Mutations in an antibody Fv against the TOC75-3 POTRA domain

The starting design is an antibody Fv modelled against a POTRA domain of the chloroplast protein TOC75-3 from Arabidopsis thaliana, with loops from both chains resting on a surface of helices and loops. All structures and binding effects here are computed, and none was measured.

Target: TWQSADRFRCINVGLMVQSKPIEMDSDMTDKEKLEYYRSLEKDYKRRIDRARPCLLPAPVYGEVMQMLRDQGKVSARLLQRIRDRVQKWYHDEGYACAQVVNFGNLNTKEVVCEVVEG

Starting design: VH: QVQLQESGPGLVKPSQTLSLTCSFSGFSLSTRPIGLGWIRQPSGKGLEWLAYIYGPRTRYYNPSLKSRLTISKDTSKNQVSLKITSVTAADTAVYFCARGEGNGFDYWGQGTLVTVSS VL: DIQMTQSTSSLSASVGDRVTITCRASQRVDSLVAWYQQKPGKAVKLLIYYADVLESGVPSRFSGSGSGTDYTLTISSLQQEDFATYFCQQSFSASFTFGQGTKLEIK

Modelled complex:
Amino acid sequence: TWQSADRFRCINVGLMVQSKPIEMDSDMTDKEKLEYYRSLEKDYKRRIDRARPCLLPAPVYGEVMQMLRDQGKVSARLLQRIRDRVQKWYHDEGYACAQVVNFGNLNTKEVVCEVVEG
Amino acid sequence: QVQLQESGPGLVKPSQTLSLTCSFSGFSLSTRPIGLGWIRQPSGKGLEWLAYIYGPRTRYYNPSLKSRLTISKDTSKNQVSLKITSVTAADTAVYFCARGEGNGFDYWGQGTLVTVSS
Amino acid sequence: DIQMTQSTSSLSASVGDRVTITCRASQRVDSLVAWYQQKPGKAVKLLIYYADVLESGVPSRFSGSGSGTDYTLTISSLQQEDFATYFCQQSFSASFTFGQGTKLEIK
């Protein structure tokens, strides 16, 4: 489980499904591990700031934000509900191959949903 | 240069169907997160949202009017249409079409007056 | 259905004044709020979206704020051309409800 969130962002990852993080050296100190994780967070933030937004209309964003508020903490079950709702909109629109491929920013106030729109 | 122009019948008799057309240029409804909505304003009153069309199959309708409304598009003509069945004097208003990306309606037409009278 | 309430229907102010127009939602709308300006004879103009993001081409004297259910539009130094009716709107639900409008009269 993750902390509660009250904001939702959906990005279209297109042909770039995800970037690989830099591998962590097993000899790192606790301080070096923290700095490494913070660099990963910065890299992800840059990537989502540059990404194209999803095609989702505002009311679908509203539905997902309501799910986040009703559930309190973020769970795997909640993420599956969000995935199902996002994929349903795409499939109903005729994007039969669209998929939610990842959730990012977990343990923050803003959950990021990553979609390959096909 | 985004442009929207409403057209309608001007005068409609009670119980008939009101048909409105929005012709637009400077953007496409195809692949971007852009939709088109209809809003009306009775004389001296506020704005009332009616319907929104977004993508191939997403259509939203004002719940209080839903059974009477149909929104459709003709992408080959760059037109969106609204039909309102069984009109009464309460449907007399200026009717606007407006472009939206789910984050607000950023461009509006000048409006067309429709009067329902016998 | 989410109602948007602008409690003030009419407001008078002088050029140069700071003016605040309020909008309250009947439930949380989580910053999915837009503000519009309507002048007689002109197309309706989007001023603010996402509660606090200024639309391109809108003068910087306009700003928006708020969260949850309570939202405001502020004009920091009122100009002659700001005489208009202002509407808030939510897009959190598929009812896209507008507030009743606040008519700003310069006096």

Binder residues carry the prefix H: (heavy chain) or L: (light chain), and target residues have none. Numbering is sequential along each chain.

In CDR-H2, H:Y54 hydrogen-bonds to the L55 backbone and lies against L55, P57 and W89. H:P56, H:R57 and H:T58 gather around E93, and H:Y60 covers P57 and P59. H:P33 in CDR-H1 also touches L55. In CDR-L3, L:A94 and L:F96 meet P59 and L:F92 sits on G62, while CDR-L1 places L:L32 on M65 and both L:R28 and L:D30 beside R69.

The first candidate is L:S91V, at a CDR-L3 serine that only grazes A58 and P59. The mutation is predicted to be neutral. Valine rests against A58, but the added contact brings no net gain, and the serine stays.

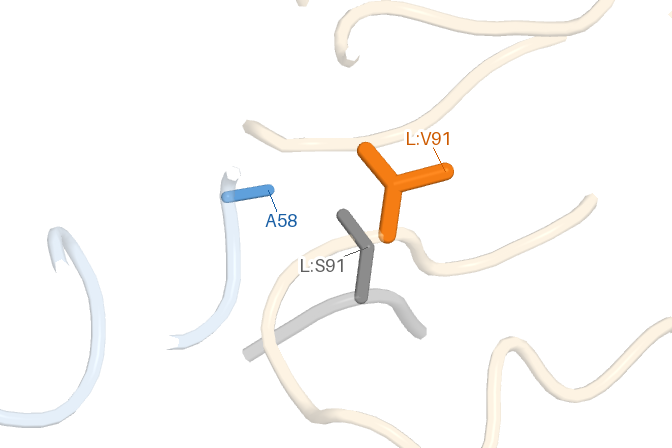
L:S91V beside A58, with the old side chain in gray, the new one in orange and the target in blue. Dashes in these pictures mark polar contacts in a single prediction; the discussion ignores those that don't recur across predictions.

L:R28D replaces an arginine that lies against R69 despite their shared positive charge. Predicted affinity is lower. An acid might seem the natural partner for R69, yet the model finds no reliable placement for this binder. The long side chain may offer packing that aspartate cannot.

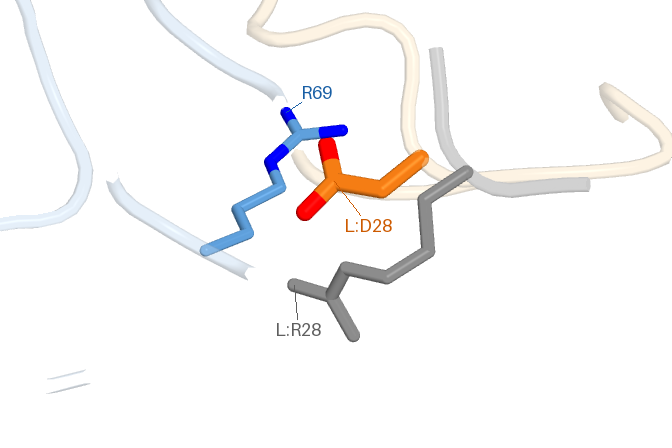
L:R28D and target residue R69.

L:F92Y adds a hydroxyl to the ring covering G62. Computed binding is essentially unchanged. Tyrosine keeps that contact and hydrogen-bonds to Q66 and R69, but such bonds may only repay the cost of displacing water. The starting design is retained.

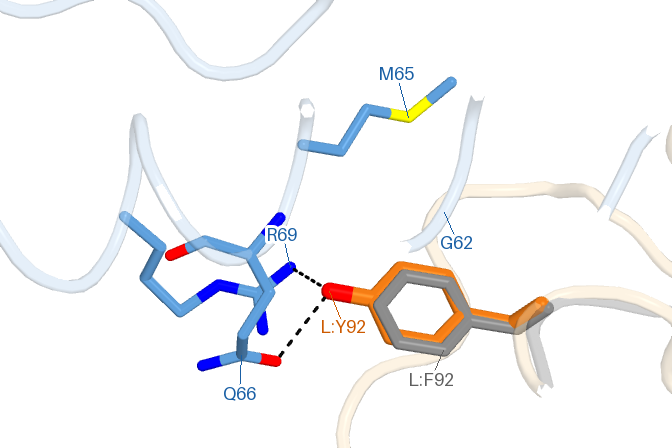
L:F92Y with G62, M65, Q66 and R69.

H:R57K alters an arginine that packs against D92 and E93, hydrogen-bonds to the D92 backbone, and bonds to E93 through its own backbone. This candidate comes out slightly ahead in the prediction and becomes the best design so far. Lysine preserves the charge and the hydrogen bonds without the packing, which suggests that arginine's bulkier tip is unnecessary at this acidic patch.

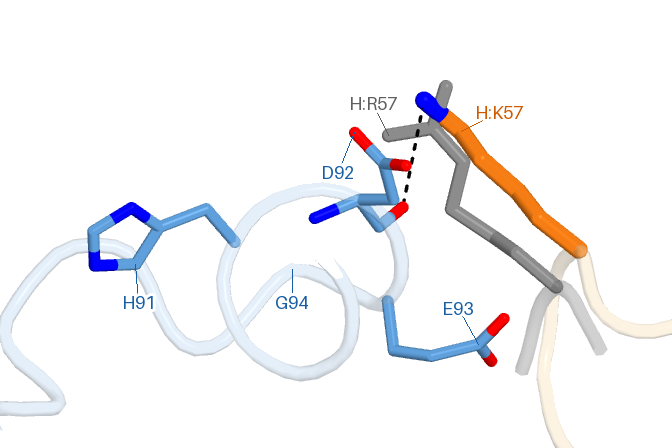
H:R57K near D92 and E93.

L:F92Y is next made alongside H:K57, where the phenylalanine touches G62 and M65. The result is a slightly poorer predicted binder and is set aside. Tyrosine hydrogen-bonds to Q66, R69 and the G62 backbone, but its M65 contact is gone and L:A94 leaves P59. The lost packing may outweigh the polar gains.

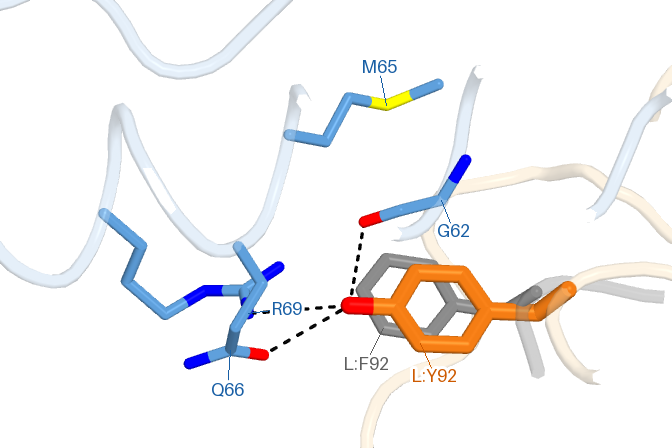
L:F92Y among G62, M65, Q66 and R69.

H:P33M exchanges the proline on L55 for a longer, flexible hydrophobic residue. Predicted affinity is higher, and the mutation is carried forward. Methionine still touches L55, while neighbouring H:R32 now hydrogen-bonds to the P53 backbone and lies against R52, despite the like charge. Removing proline's constraint plausibly lets CDR-H1 settle onto this target loop.

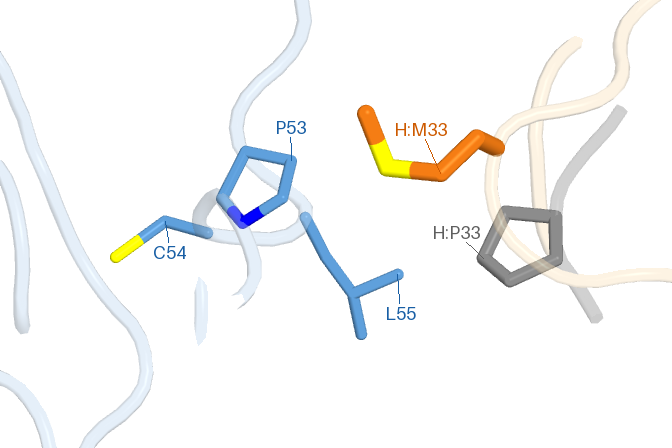
H:P33M with P53, C54 and L55, the old binder superimposed on the new pose.

L:D30H and L:S93F are made together. In the best design so far, the aspartate only brushes D6 and M65, and the serine is at the edge of P59. Computed binding goes down sharply. No dependable structure emerges, so the loss of the acid cannot be separated from the added bulk in CDR-L3.

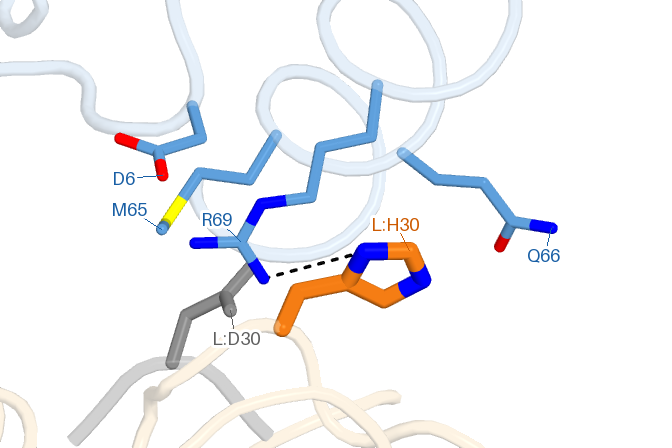
L:D30H with D6, M65, Q66 and R69.

Another pair combines H:K57N with L:R28E. The lysine bonds to E93 through its backbone, and the arginine now forms a salt bridge with D6 while resting on R69. Predicted affinity is far lower, and the binding geometry is uncertain. Both mutations remove positive charge near target acids, a possible cause that cannot be assigned to either alone.

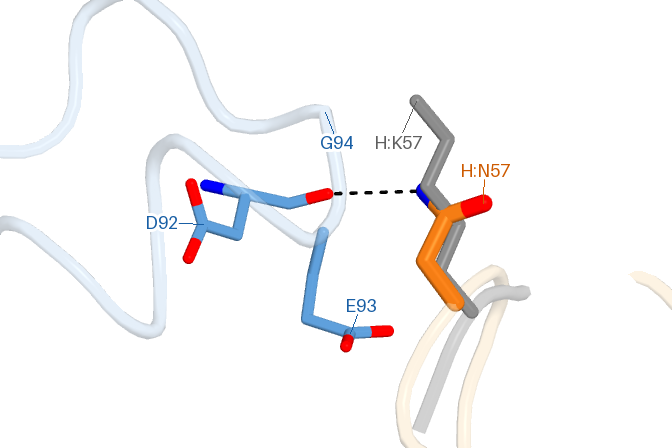
H:K57N beside D92, E93 and G94.

H:T58S removes a methyl group from a threonine that hydrogen-bonds to W89 and E93. The change is predicted to be strongly deleterious, and the complex cannot be modelled with confidence. Since serine retains the hydroxyl, threonine's branched shape may be what holds that group in position.

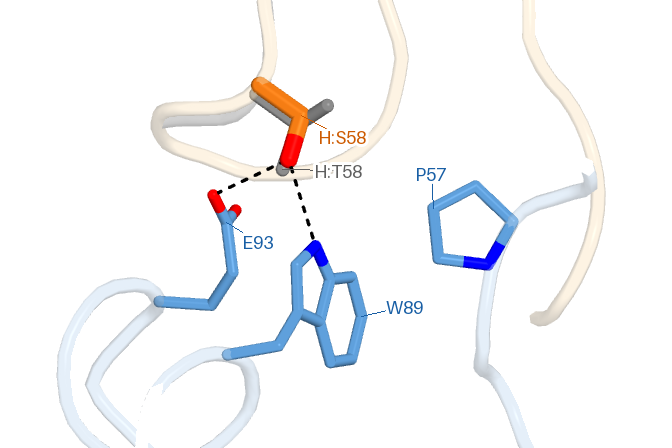
H:T58S with P57, W89 and E93.

L:R28W puts an aromatic ring in place of the arginine contacting D6 and R69. Predicted affinity holds level, and arginine is kept. Tryptophan gives up the D6 salt bridge but still covers R69, and L:Q27 gains a hydrogen bond to Q66. Given the acidic variants, a large side chain without negative charge appears sufficient here.

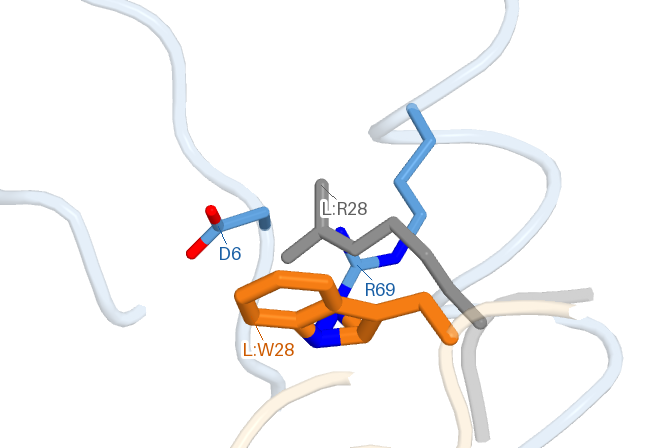
L:R28W with D6 and R69.

L:S93Y enlarges the serine that skims P59. This candidate falls far behind in the prediction. Tyrosine contacts G62, E63 and Q66 and hydrogen-bonds to Q66, but across the interface H:R32 leaves R52 and P53 for Y95. Bulk here may shift the whole Fv, which would also fit the earlier pair containing L:S93F.

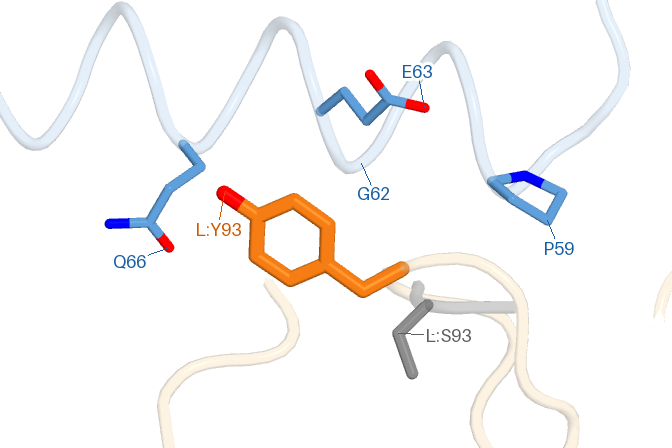
L:S93Y with P59, G62, E63 and Q66.

H:P56R is combined with L:F92Y, replacing a proline that rests on E93 and the phenylalanine on G62 and M65. Computed binding goes up, and both mutations enter the best design so far. H:R56 lies against E93 and Y95, hydrogen-bonds to the backbones of E93 and G94, and adds a bond to E93 from its own backbone. L:Y92 bonds to Q66 and the G62 backbone. Arginine seems the likelier contributor, since tyrosine alone did not help earlier designs, but it is never tested separately.

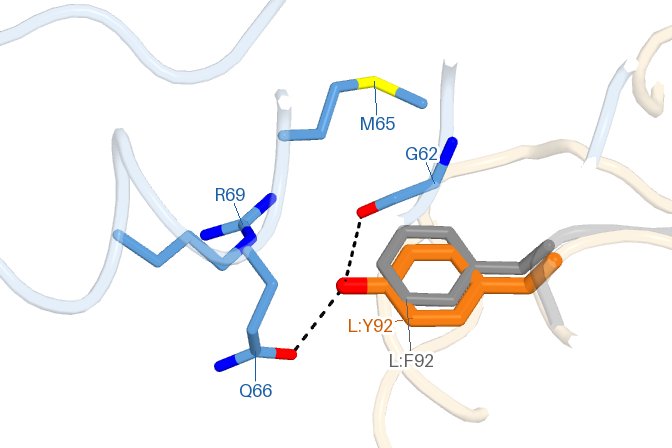
L:F92Y, one mutation of the pair, with G62, M65, Q66 and R69.

H:G55Y adds a large side chain to a CDR-H2 glycine that scarcely reaches E93. It gives a much poorer predicted binder. Tyrosine packs against L55 and Y95 and hydrogen-bonds to Y95, but H:M33 loses its packing on L55, as does H:R56 on E93. The ring probably crowds out more useful neighbours.

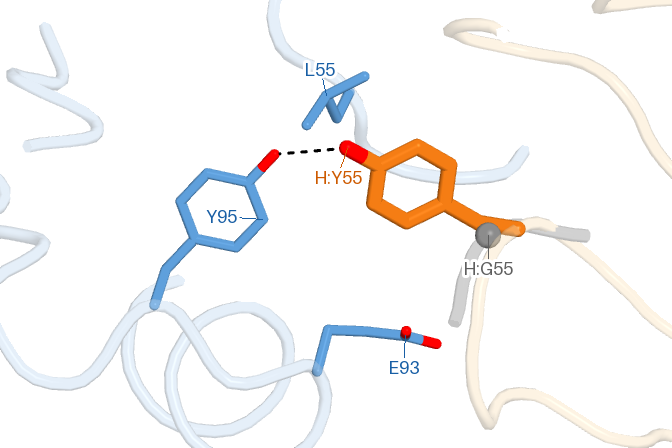
H:G55Y with L55, E93 and Y95.

The next candidate pairs H:G55Y, at the glycine near E93, with H:M33P, which returns the methionine on L55 to proline. Predicted affinity is again far lower than for the best design so far. Both new residues touch L55 and the tyrosine bonds to Y95, but H:R32 loses its hold on P53 and L55. Shortening the competing side chain evidently does not rescue the tyrosine.

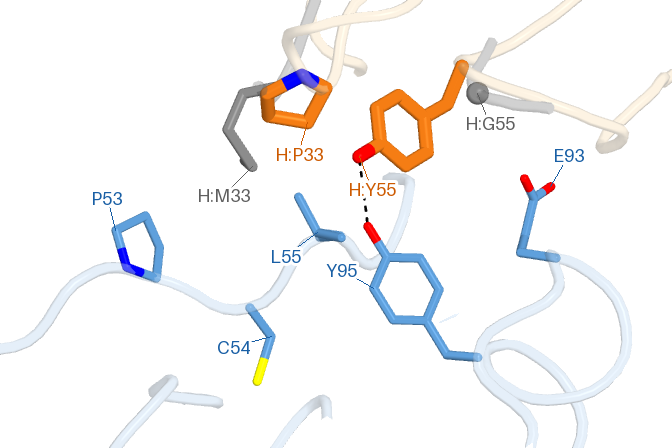
H:G55Y and H:M33P with P53, L55, E93 and Y95.

H:M33L and H:Y60I put branched aliphatic residues in place of the methionine on L55 and the tyrosine over P57 and P59. Computed binding drops steeply, with no trustworthy pose to inspect. Aromatic rings stack well on prolines, so losing the tyrosine is a plausible cause, although the leucine may also contribute.

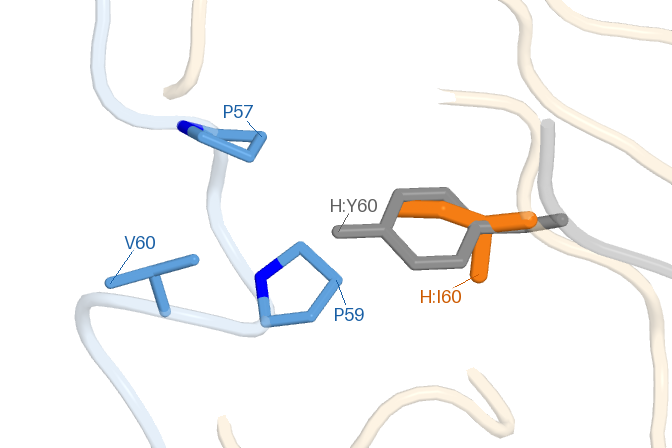
H:Y60I with P57, P59 and V60.

L:D30W replaces an aspartate that, in the best design so far, touches M65 and forms a salt bridge with R69. The mutation is predicted to be highly deleterious. Its contacts cannot be assigned reliably, but like the earlier histidine it trades an acid for a ring, suggesting that charge or limited space matters here.

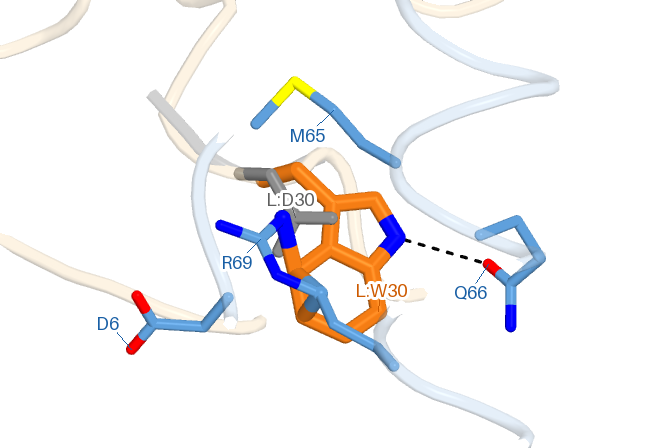
L:D30W near D6, M65, Q66 and R69.

H:M33P is then made alone, at the methionine contacting L55. This candidate comes out far behind in the prediction. Proline also reaches L55, yet H:R32 again loses its P53 hydrogen bond and its packing on L55. This supports the inference that H:M33 helps largely by positioning its neighbour.

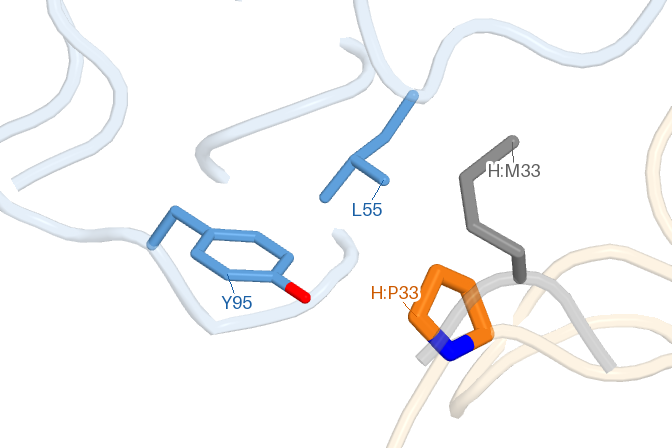
H:M33P with L55 and Y95, the old binder superimposed on the new pose.

L:Q27S shortens a CDR-L1 glutamine in marginal contact with Q66. The effect is predicted to be neutral, and glutamine stays. Serine makes no lasting target contact, and L:Y92 loses its bond to the G62 backbone, so both original interactions seem to contribute little.

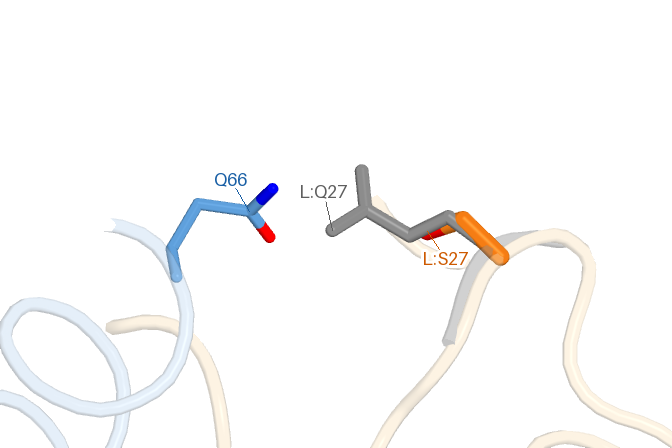
L:Q27S and target residue Q66.

L:D30E and L:Y92V lengthen the acid at M65 and R69 and shrink the tyrosine bonded to G62 and Q66. Computed binding stays about the same, and neither is adopted. Glutamate keeps the R69 salt bridge and lies along M65, Q66 and R69, while valine touches G62 without hydrogen bonds. The tyrosine's bonds appear dispensable, though a gain from one mutation could mask a loss from the other.

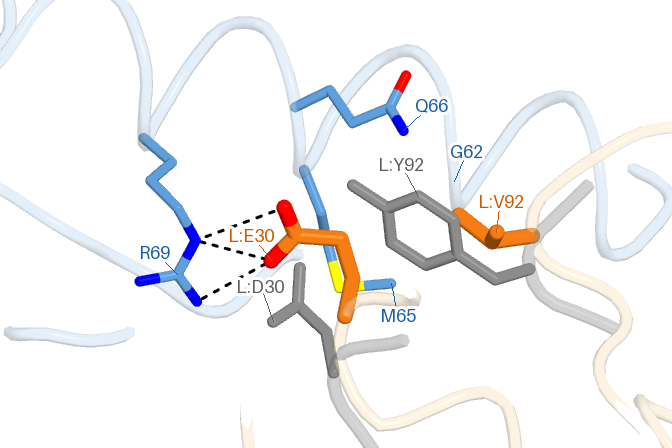
L:Y92V and L:D30E with G62, M65, Q66 and R69.

The best design overall carries H:P33M, H:P56R, H:R57K and L:F92Y. Its predicted affinity is far higher than that of the starting design, and its interface is modelled with moderate confidence.

Final design: VH: QVQLQESGPGLVKPSQTLSLTCSFSGFSLSTRMIGLGWIRQPSGKGLEWLAYIYGRKTRYYNPSLKSRLTISKDTSKNQVSLKITSVTAADTAVYFCARGEGNGFDYWGQGTLVTVSS VL: DIQMTQSTSSLSASVGDRVTITCRASQRVDSLVAWYQQKPGKAVKLLIYYADVLESGVPSRFSGSGSGTDYTLTISSLQQEDFATYFCQQSYSASFTFGQGTKLEIK

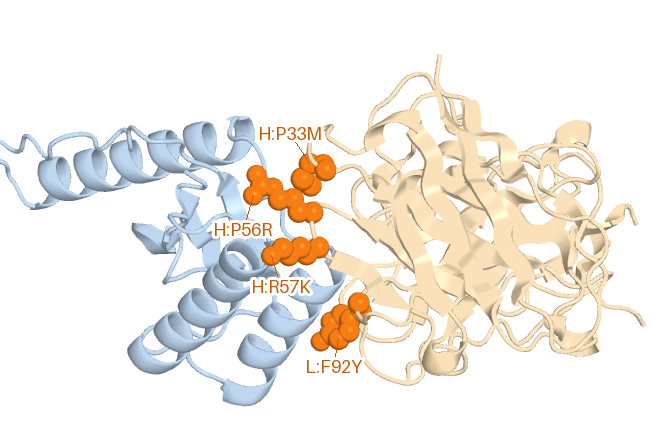
The final complex, with the target in pale blue, the binder in pale orange and side chains that differ from the start as orange spheres.

Against this target, the predictions favor a heavy chain that grips both the loop around L55 and the patch around E93. Methionine at H:33 covers L55 and appears to let H:R32 reach P53, with that arginine also pairing with E117 in the final model. CDR-H2 does best with glycine at H:55, basic residues at H:56 and H:57, and threonine at H:58, while H:Y54 and H:Y60 supply aromatic surfaces for L55, P57, P59 and W89.

On the light chain, the predictions favor an acid at L:30 facing R69, a large non-acidic residue at L:28 and a small one at L:93. Position L:92 tolerates several side chains that cover G62. The changes to avoid are proline at H:33, serine at H:58, acids at L:28, and rings at H:55, L:30 or L:93. Added local contacts are a poor trade in these models when they displace the heavy chain's existing ones.